A helical minibinder for a bacterial Mrr-like domain

A tryptophan sits in a loop of the target, in the company of a phenylalanine and a tyrosine and just ahead of an arginine-rich helix. It marks one end of the binding site on a bacterial protein, the restriction system protein Mrr-like N-terminal domain-containing protein. All structures and binding effects described here are computed, not measured.

Target sequence: MKKITKESFNKDLYKNTGINELILLAIYSVVSNGKKCTFERLVKECFDLFPKTFSFSKYSKWPDSRKLDRPLRTLRKRKLIKGDPKTSFSLTKAGQKIAIETAKNFRQRKLFK

Starting binder: GFEDFTLEELKEELEYIQRVLEQVKEQLAEAKKENEEEQADDSIDKDEKSFIKLNYEYYEKFSKEFIKLLKENIKELKRLIKEKQ

Here is the predicted structure of the unmutated complex.
């Protein structure tokens, strides 16, 4: 399983990628590193990878977990994730496919600048 | 820290941090109200309501930690401003 680097992405690389895809990629990153994707880990991973999307708008040094609320409900309804904040999150087969494709698109964009 | 800030920089930072604190408090109040409204909405099933409530509880916890940090920074900034006046 190919691991995703921990370095944050440049905003221009992900500014046009939907928030749902970013969250799926973050879940994939946590699970690919062999860790249980708790809500706390997911919030931290989203902030670490995509800080411009997942920080407080007026204080970029602090993660804003409210930005995950509606997307997580959508992802659950679309059956792209399993679990909840009390337990942990995992990707369904469909969710993993989207996460992997999102990661491939980022690698292609990075190569072309 | 703020130890190397000029008096003007300290005053600017204090105003900034105070604005951030008020925005976080407002956002937490809005999140609380939204959660209460969704819990009372009979069109939302029980399983989804549980998910919404858990999301809110974690947001409340994170926001309270953030508010504490902001208040600590405000206290330190006010102390340093008074020291330099």
């Amino acid at each position: 399983m190919k691991k995703i680097t921990k370095e944050s992405f440049n905003k221009d690389l992900y500014k046009n990628t939907g928030i749902n895809e970013l969250i799926l990629l973050a879940i994939y990153s946590v699970v690919s590193n062999g860790k249980k994707c708790t809500f706390e880990r997911l919030v931290k991973e989203c902030f670490d990878l995509f800080p411009k999307t997942f920080s407080f708008s007026k204080y970029s040094k602090w993660p804003d977990s409210r930005k995950l609320d509606r997307p997580l409900r959508t992802l659950r309804k679309r059956k792209l994730i399993k679990g909840d904040p009390k337990t942990s999150f995992s990707l369904t087969k469909a969710g993993q496919k989207i996460a992997i494709e999102t990661a491939k698109n980022f690698r292609q964009r990075k190569l072309f600048k | 820290g703020f130890e190397d800030f000029t008096l003007e920089e300290l005053k600017e930072e204090l105003e900034y941090i105070q604005r951030v604190l008020e925005q976080v408090k407002e956002q937490l109040a809005e999140a609380k109200k939204e959660n209460e409204e969704e819990q009372a909405d009979d069109s939302i099933d029980k399983d989804e309501k549980s998910f919404i409530k858990l999301n809110y509880e974690y947001y409340e916890k994170f926001s309270k930690e953030f508010i504490k940090l902001l208040k600590e920074n405000i206290k330190e900034l006010k102390r340093l401003i008074k020291e330099k006046q």

The 85-residue binder meets this site with two helices. Its Glu34, Glu38, Asp47 and Glu48 form salt bridges along the target's basic helix, while its second helix presents a row of aromatic side chains. Each variant carries one or more swaps in the binder and is compared with the baseline, the best design up to that point.

The first variant combines I17V and L69G. Ile17, in the first helix, only grazes target Tyr59, while Leu69, in the second, rests on the loop tryptophan, Trp62. Predicted binding is reduced. Neither new residue keeps a steady contact. Lost packing and glycine's poor fit to a helix are plausible causes, though the swaps cannot be separated.

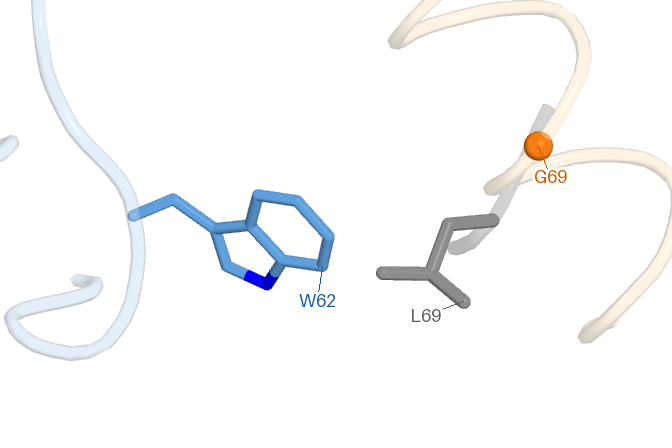
L69G beside target Trp62, with the old side chain in gray, the new residue in orange and the target's residues in blue. Throughout, dashed lines are the polar contacts of just the one model drawn; some don't hold up in repeat predictions, and the text doesn't count them.

Q27Y and A31L enlarge two residues of the first helix. Gln27 touches target Phe56 and makes a backbone hydrogen bond with target Arg66, which Ala31 also contacts. The pair is expected to hurt. The model cannot place this variant reliably, so crowding near Arg66 is only a conjecture.

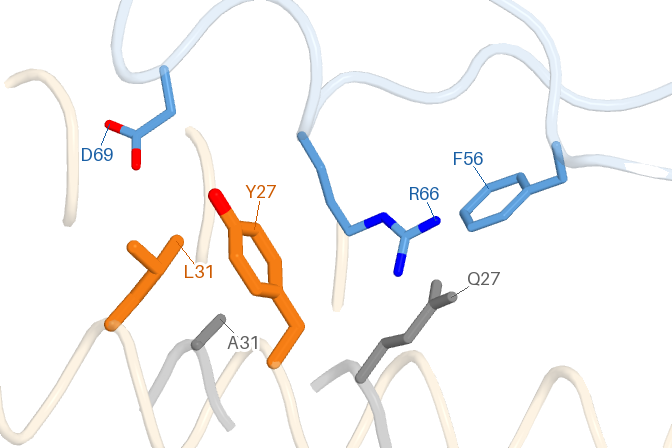
Q27Y and A31L with target Phe56, Arg66 and Asp69.

F62R replaces a second-helix ring that lies against target Phe39, Glu40, Val43 and Ser65. Predicted affinity is much higher, and the variant becomes the baseline. Arg62 lies against target Trp62, as binder Glu65 now does, while binder Tyr58 leaves target Pro85 and takes over Val43 and Ser65. Arginine pairs well with a tryptophan ring, and both this pairing and the resettled tyrosine may contribute.

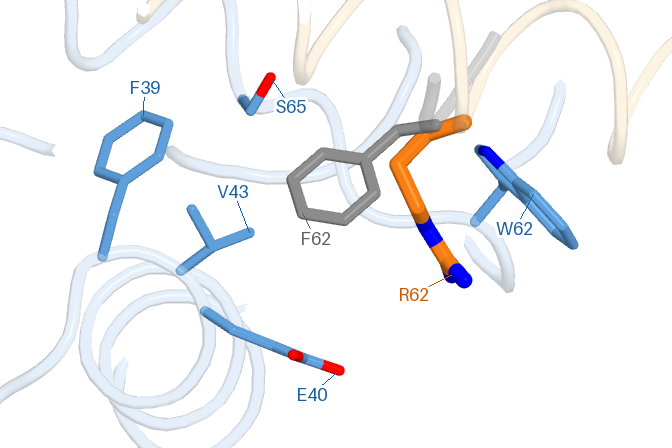
F62R with target Phe39, Glu40, Val43, Trp62 and Ser65.

One turn along, F66I alters the residue that nestles among target Phe56, Tyr59 and Trp62. The predicted effect is strongly negative. No dependable model of the complex emerges, but isoleucine branches close to the backbone and may be the wrong shape for this aromatic cluster.

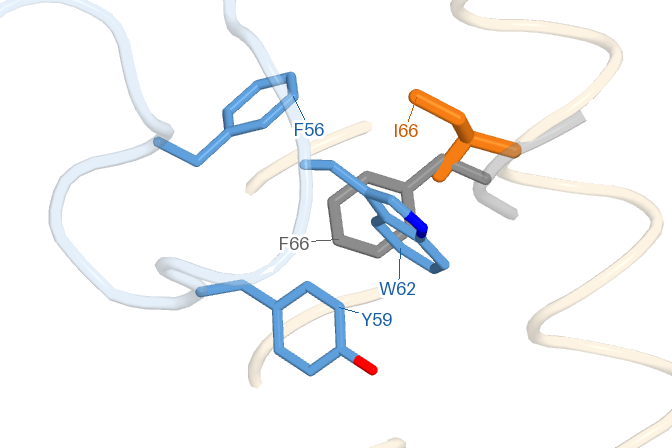
F66I with target Phe56, Tyr59 and Trp62.

Y16L and N55M change a residue in each helix. Tyr16 hydrogen-bonds to the backbone of target Lys58 and touches target Tyr59, and Asn55 hydrogen-bonds to target Asp69. The combination is predicted to be deleterious. Met55 reaches target Phe39, Asp69, Leu72 and Pro85, but Leu16 hardly meets Lys58, and binder Arg62 and Glu65 leave the tryptophan. The added packing apparently fails to repay the lost hydrogen bonds and loop contacts.

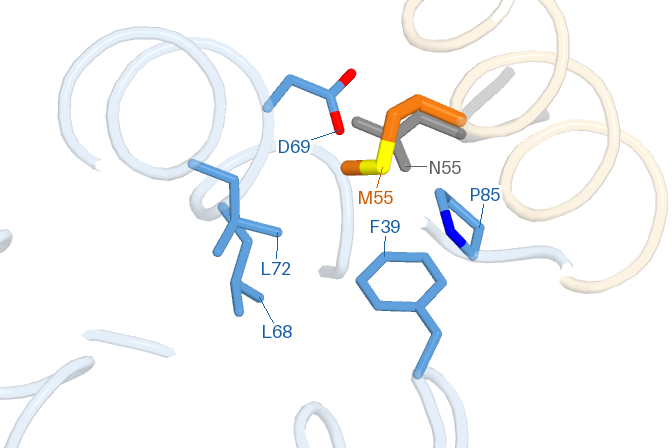
N55M with target Phe39, Leu68, Asp69, Leu72 and Pro85.

F66L puts leucine in place of the ring that meets target Phe56, Tyr59 and Trp62. Predicted binding is essentially unchanged, and the baseline keeps Phe66. Leucine holds the same partners and binder Leu70 gains target Tyr59, while binder Val24 and Glu30 lose contacts. Set beside isoleucine, this suggests that shape matters more here than aromaticity.

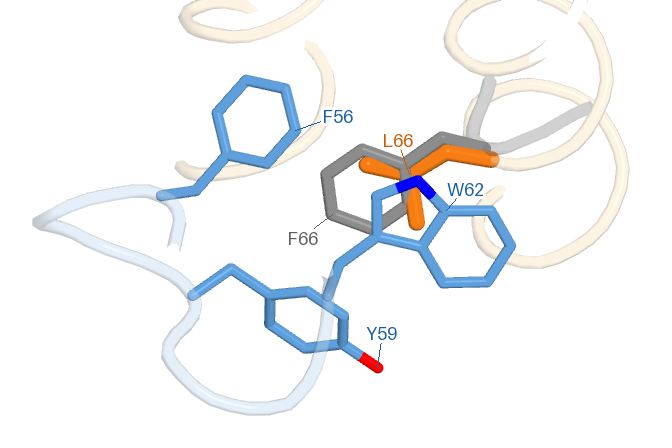
F66L with target Phe56, Tyr59 and Trp62.

Q23N shortens a first-helix side chain that leans on target Lys58. The swap is predicted to be neutral and is not retained. Asparagine still reaches the lysine, so the extra length seems dispensable.

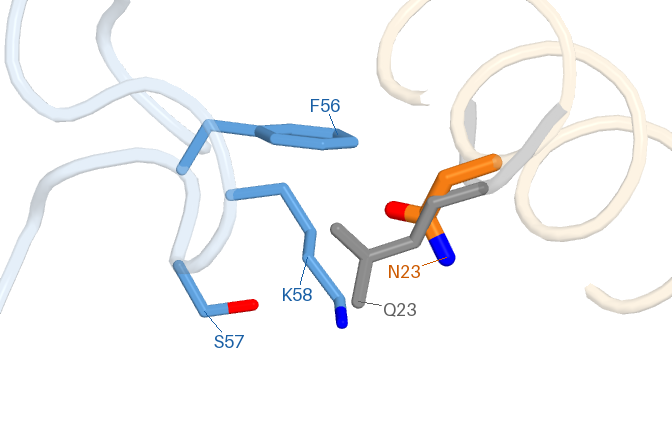
Q23N with target Phe56, Ser57 and Lys58.

The next variant pairs Y58W with L69I. In the second helix, Tyr58 covers target Phe39, Glu40, Val43 and Ser65, and Leu69 touches target Trp62. Predicted affinity is far lower. Both new residues keep those partners, but binder Asn55 loses its hydrogen bond and binder Glu65 its tryptophan contact. A bulkier ring or a differently branched chain may disturb the fit, although the contacts hardly explain so large an effect.

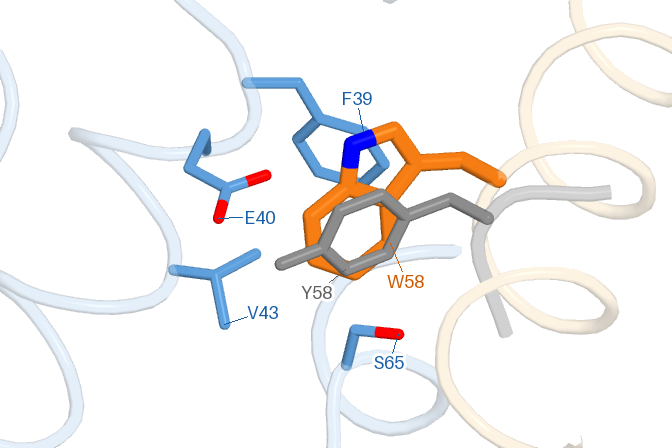
Y58W with target Phe39, Glu40, Val43 and Ser65.

F51D introduces an acid early in the second helix, where Phe51 sits among target Leu72, Arg73, Arg76, Asp84, Pro85 and Phe89. This is expected to hurt badly. Asp51 forms a salt bridge with Arg76 and still touches Pro85, but it lies near the like charge of Asp84, and binder Glu38 and Asp47 each lose a salt bridge. The new charge pair is probably a poor substitute for a filled pocket.

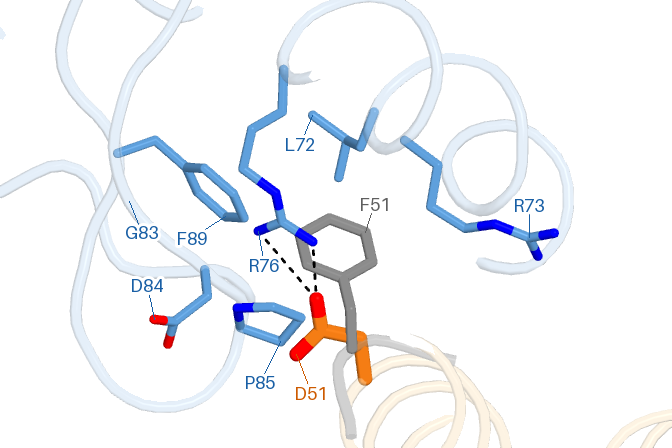
F51D with target Leu72, Arg73, Arg76, Asp84, Pro85 and Phe89.

Y58N substitutes a small amide for the ring spanning target Phe39, Glu40, Val43 and Ser65. Predicted binding is sharply reduced. The modelled arrangement is too uncertain to read, but asparagine is presumably too small and polar to cover this patch.

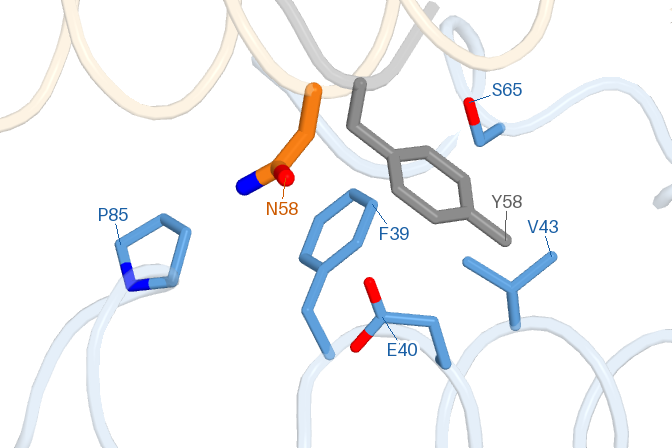
Y58N with target Phe39, Glu40, Val43, Ser65 and Pro85.

Q23E and L54Y come together. Gln23 contacts target Lys58, and Leu54, in the second helix, rests on target Pro85 and Lys86. The predicted effect is positive, and both swaps enter the baseline. Tyr54 keeps the leucine's partners, adds target Phe39 and hydrogen-bonds to target Glu40. Glu23 touches target Phe56 and Lys58 without forming a salt bridge. The tyrosine's reach is an attractive explanation, but either swap could contribute.

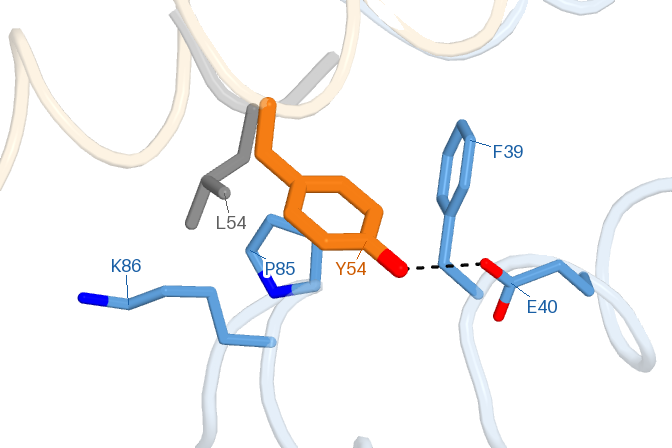
L54Y with target Phe39, Glu40, Pro85 and Lys86.

S50Q lengthens a second-helix residue that hydrogen-bonds to target Lys86. Predicted affinity stays about the same, and serine remains. Gln50 finds no lasting partner, and binder Tyr54 loses target Phe39 and Glu40. The contacts do not explain why these losses cost so little.

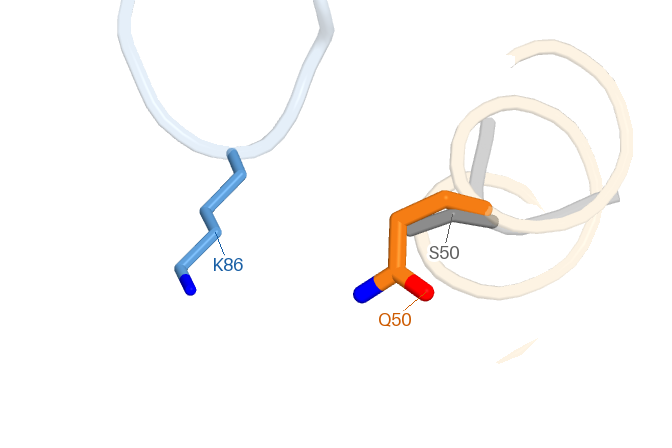
S50Q with target Lys86.

Another variant joins R19D to F66L. Arg19, in the first helix, has no regular contact with the target, while Phe66 occupies the aromatic cluster. Predicted binding is improved, and both swaps are carried forward. Asp19 forms a salt bridge with target Lys58, Leu66 keeps the ring's partners, and binder Leu70 again meets target Tyr59. Since F66L alone is neutral on an earlier baseline, the charge reversal beside the lysine is the likelier source of the gain.

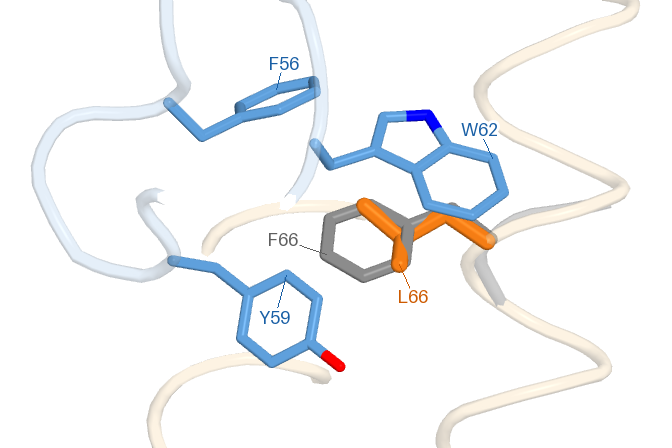
F66L, made together with R19D, beside target Phe56, Tyr59 and Trp62.

Y54R exchanges the tyrosine that touches target Phe39, Pro85 and Lys86 and bonds to target Glu40. Predicted affinity is lower. Arg54 retains only Pro85 and Lys86, forming no salt bridge with Glu40, and binder Ser50 loses its hydrogen bond. A flexible, positive side chain probably sits less well beside the lysine than a ring does.

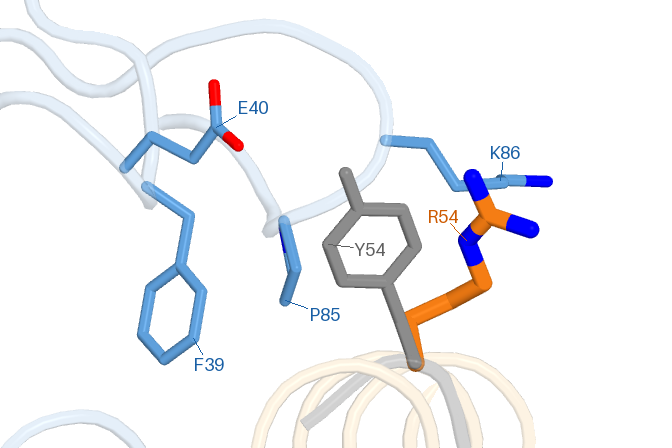
Y54R with target Phe39, Glu40, Pro85 and Lys86.

A31L and L70Q alter the alanine against target Arg66 and the second-helix leucine against target Tyr59. The variant is predicted to be highly deleterious. Leu31 still contacts Arg66, which gains a salt bridge with binder Glu30, while Gln70 only brushes Tyr59. Lost nonpolar cover or excess bulk at position 31 could be responsible, as neither swap is tested alone.

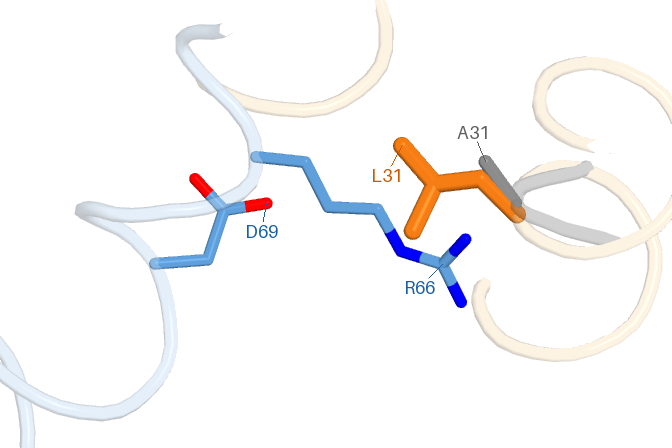
A31L with target Arg66 and Asp69.

L66M places an unbranched chain where leucine meets target Phe56, Tyr59 and Trp62. The predicted effect is negative. Methionine touches the same residues, but binder Glu65 and Leu70 lose their hold on the cluster. Its more flexible chain may support the neighboring packing less well.

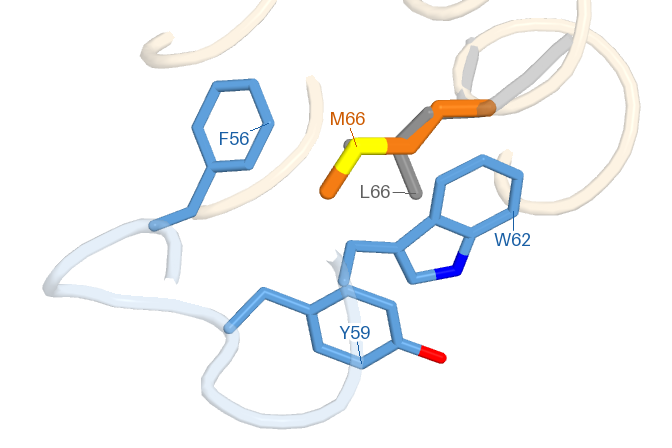
L66M with target Phe56, Tyr59 and Trp62.

The best design overall carries R19D, Q23E, L54Y, F62R and F66L. Its interface is modelled with confidence, and its predicted binding is much improved over the start.

Final binder: GFEDFTLEELKEELEYIQDVLEEVKEQLAEAKKENEEEQADDSIDKDEKSFIKYNYEYYEKRSKELIKLLKENIKELKRLIKEKQ

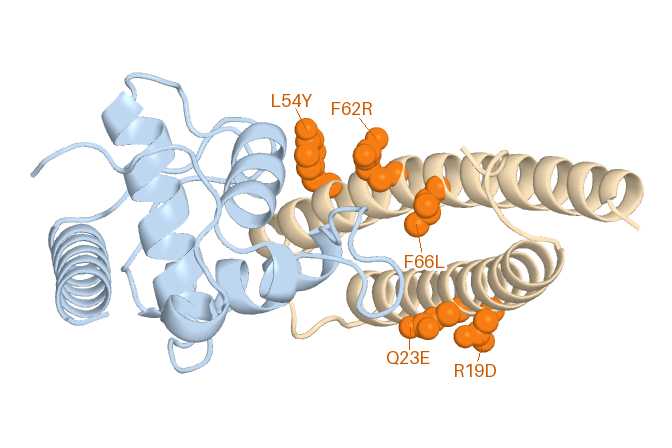
The whole final complex, with the target in pale blue, the binder in pale orange and the side chains that differ from the start as orange spheres.

Against this target, the predictions favor an interface carried mainly by the binder's second helix. They favor phenylalanine at 51 in the pocket by target Leu72 and Phe89, tyrosine at 58 over target Phe39 and Val43, arginine at 62 against target Trp62, and leucine or phenylalanine at 66 in the aromatic cluster. Tyrosine is preferred to arginine at 54. Combined swaps also lend support, less directly, to an acid at 19 facing target Lys58, hydrogen-bonding residues at 16 and 55, a small residue at 31 and leucines at 69 and 70. Positions 23 and 50 appear tolerant, and the acids facing the basic helix remain untested. The predictions argue against aspartate at 51, asparagine and possibly tryptophan at 58, and isoleucine or methionine at 66, where a nonpolar side chain also seems to need a suitable shape.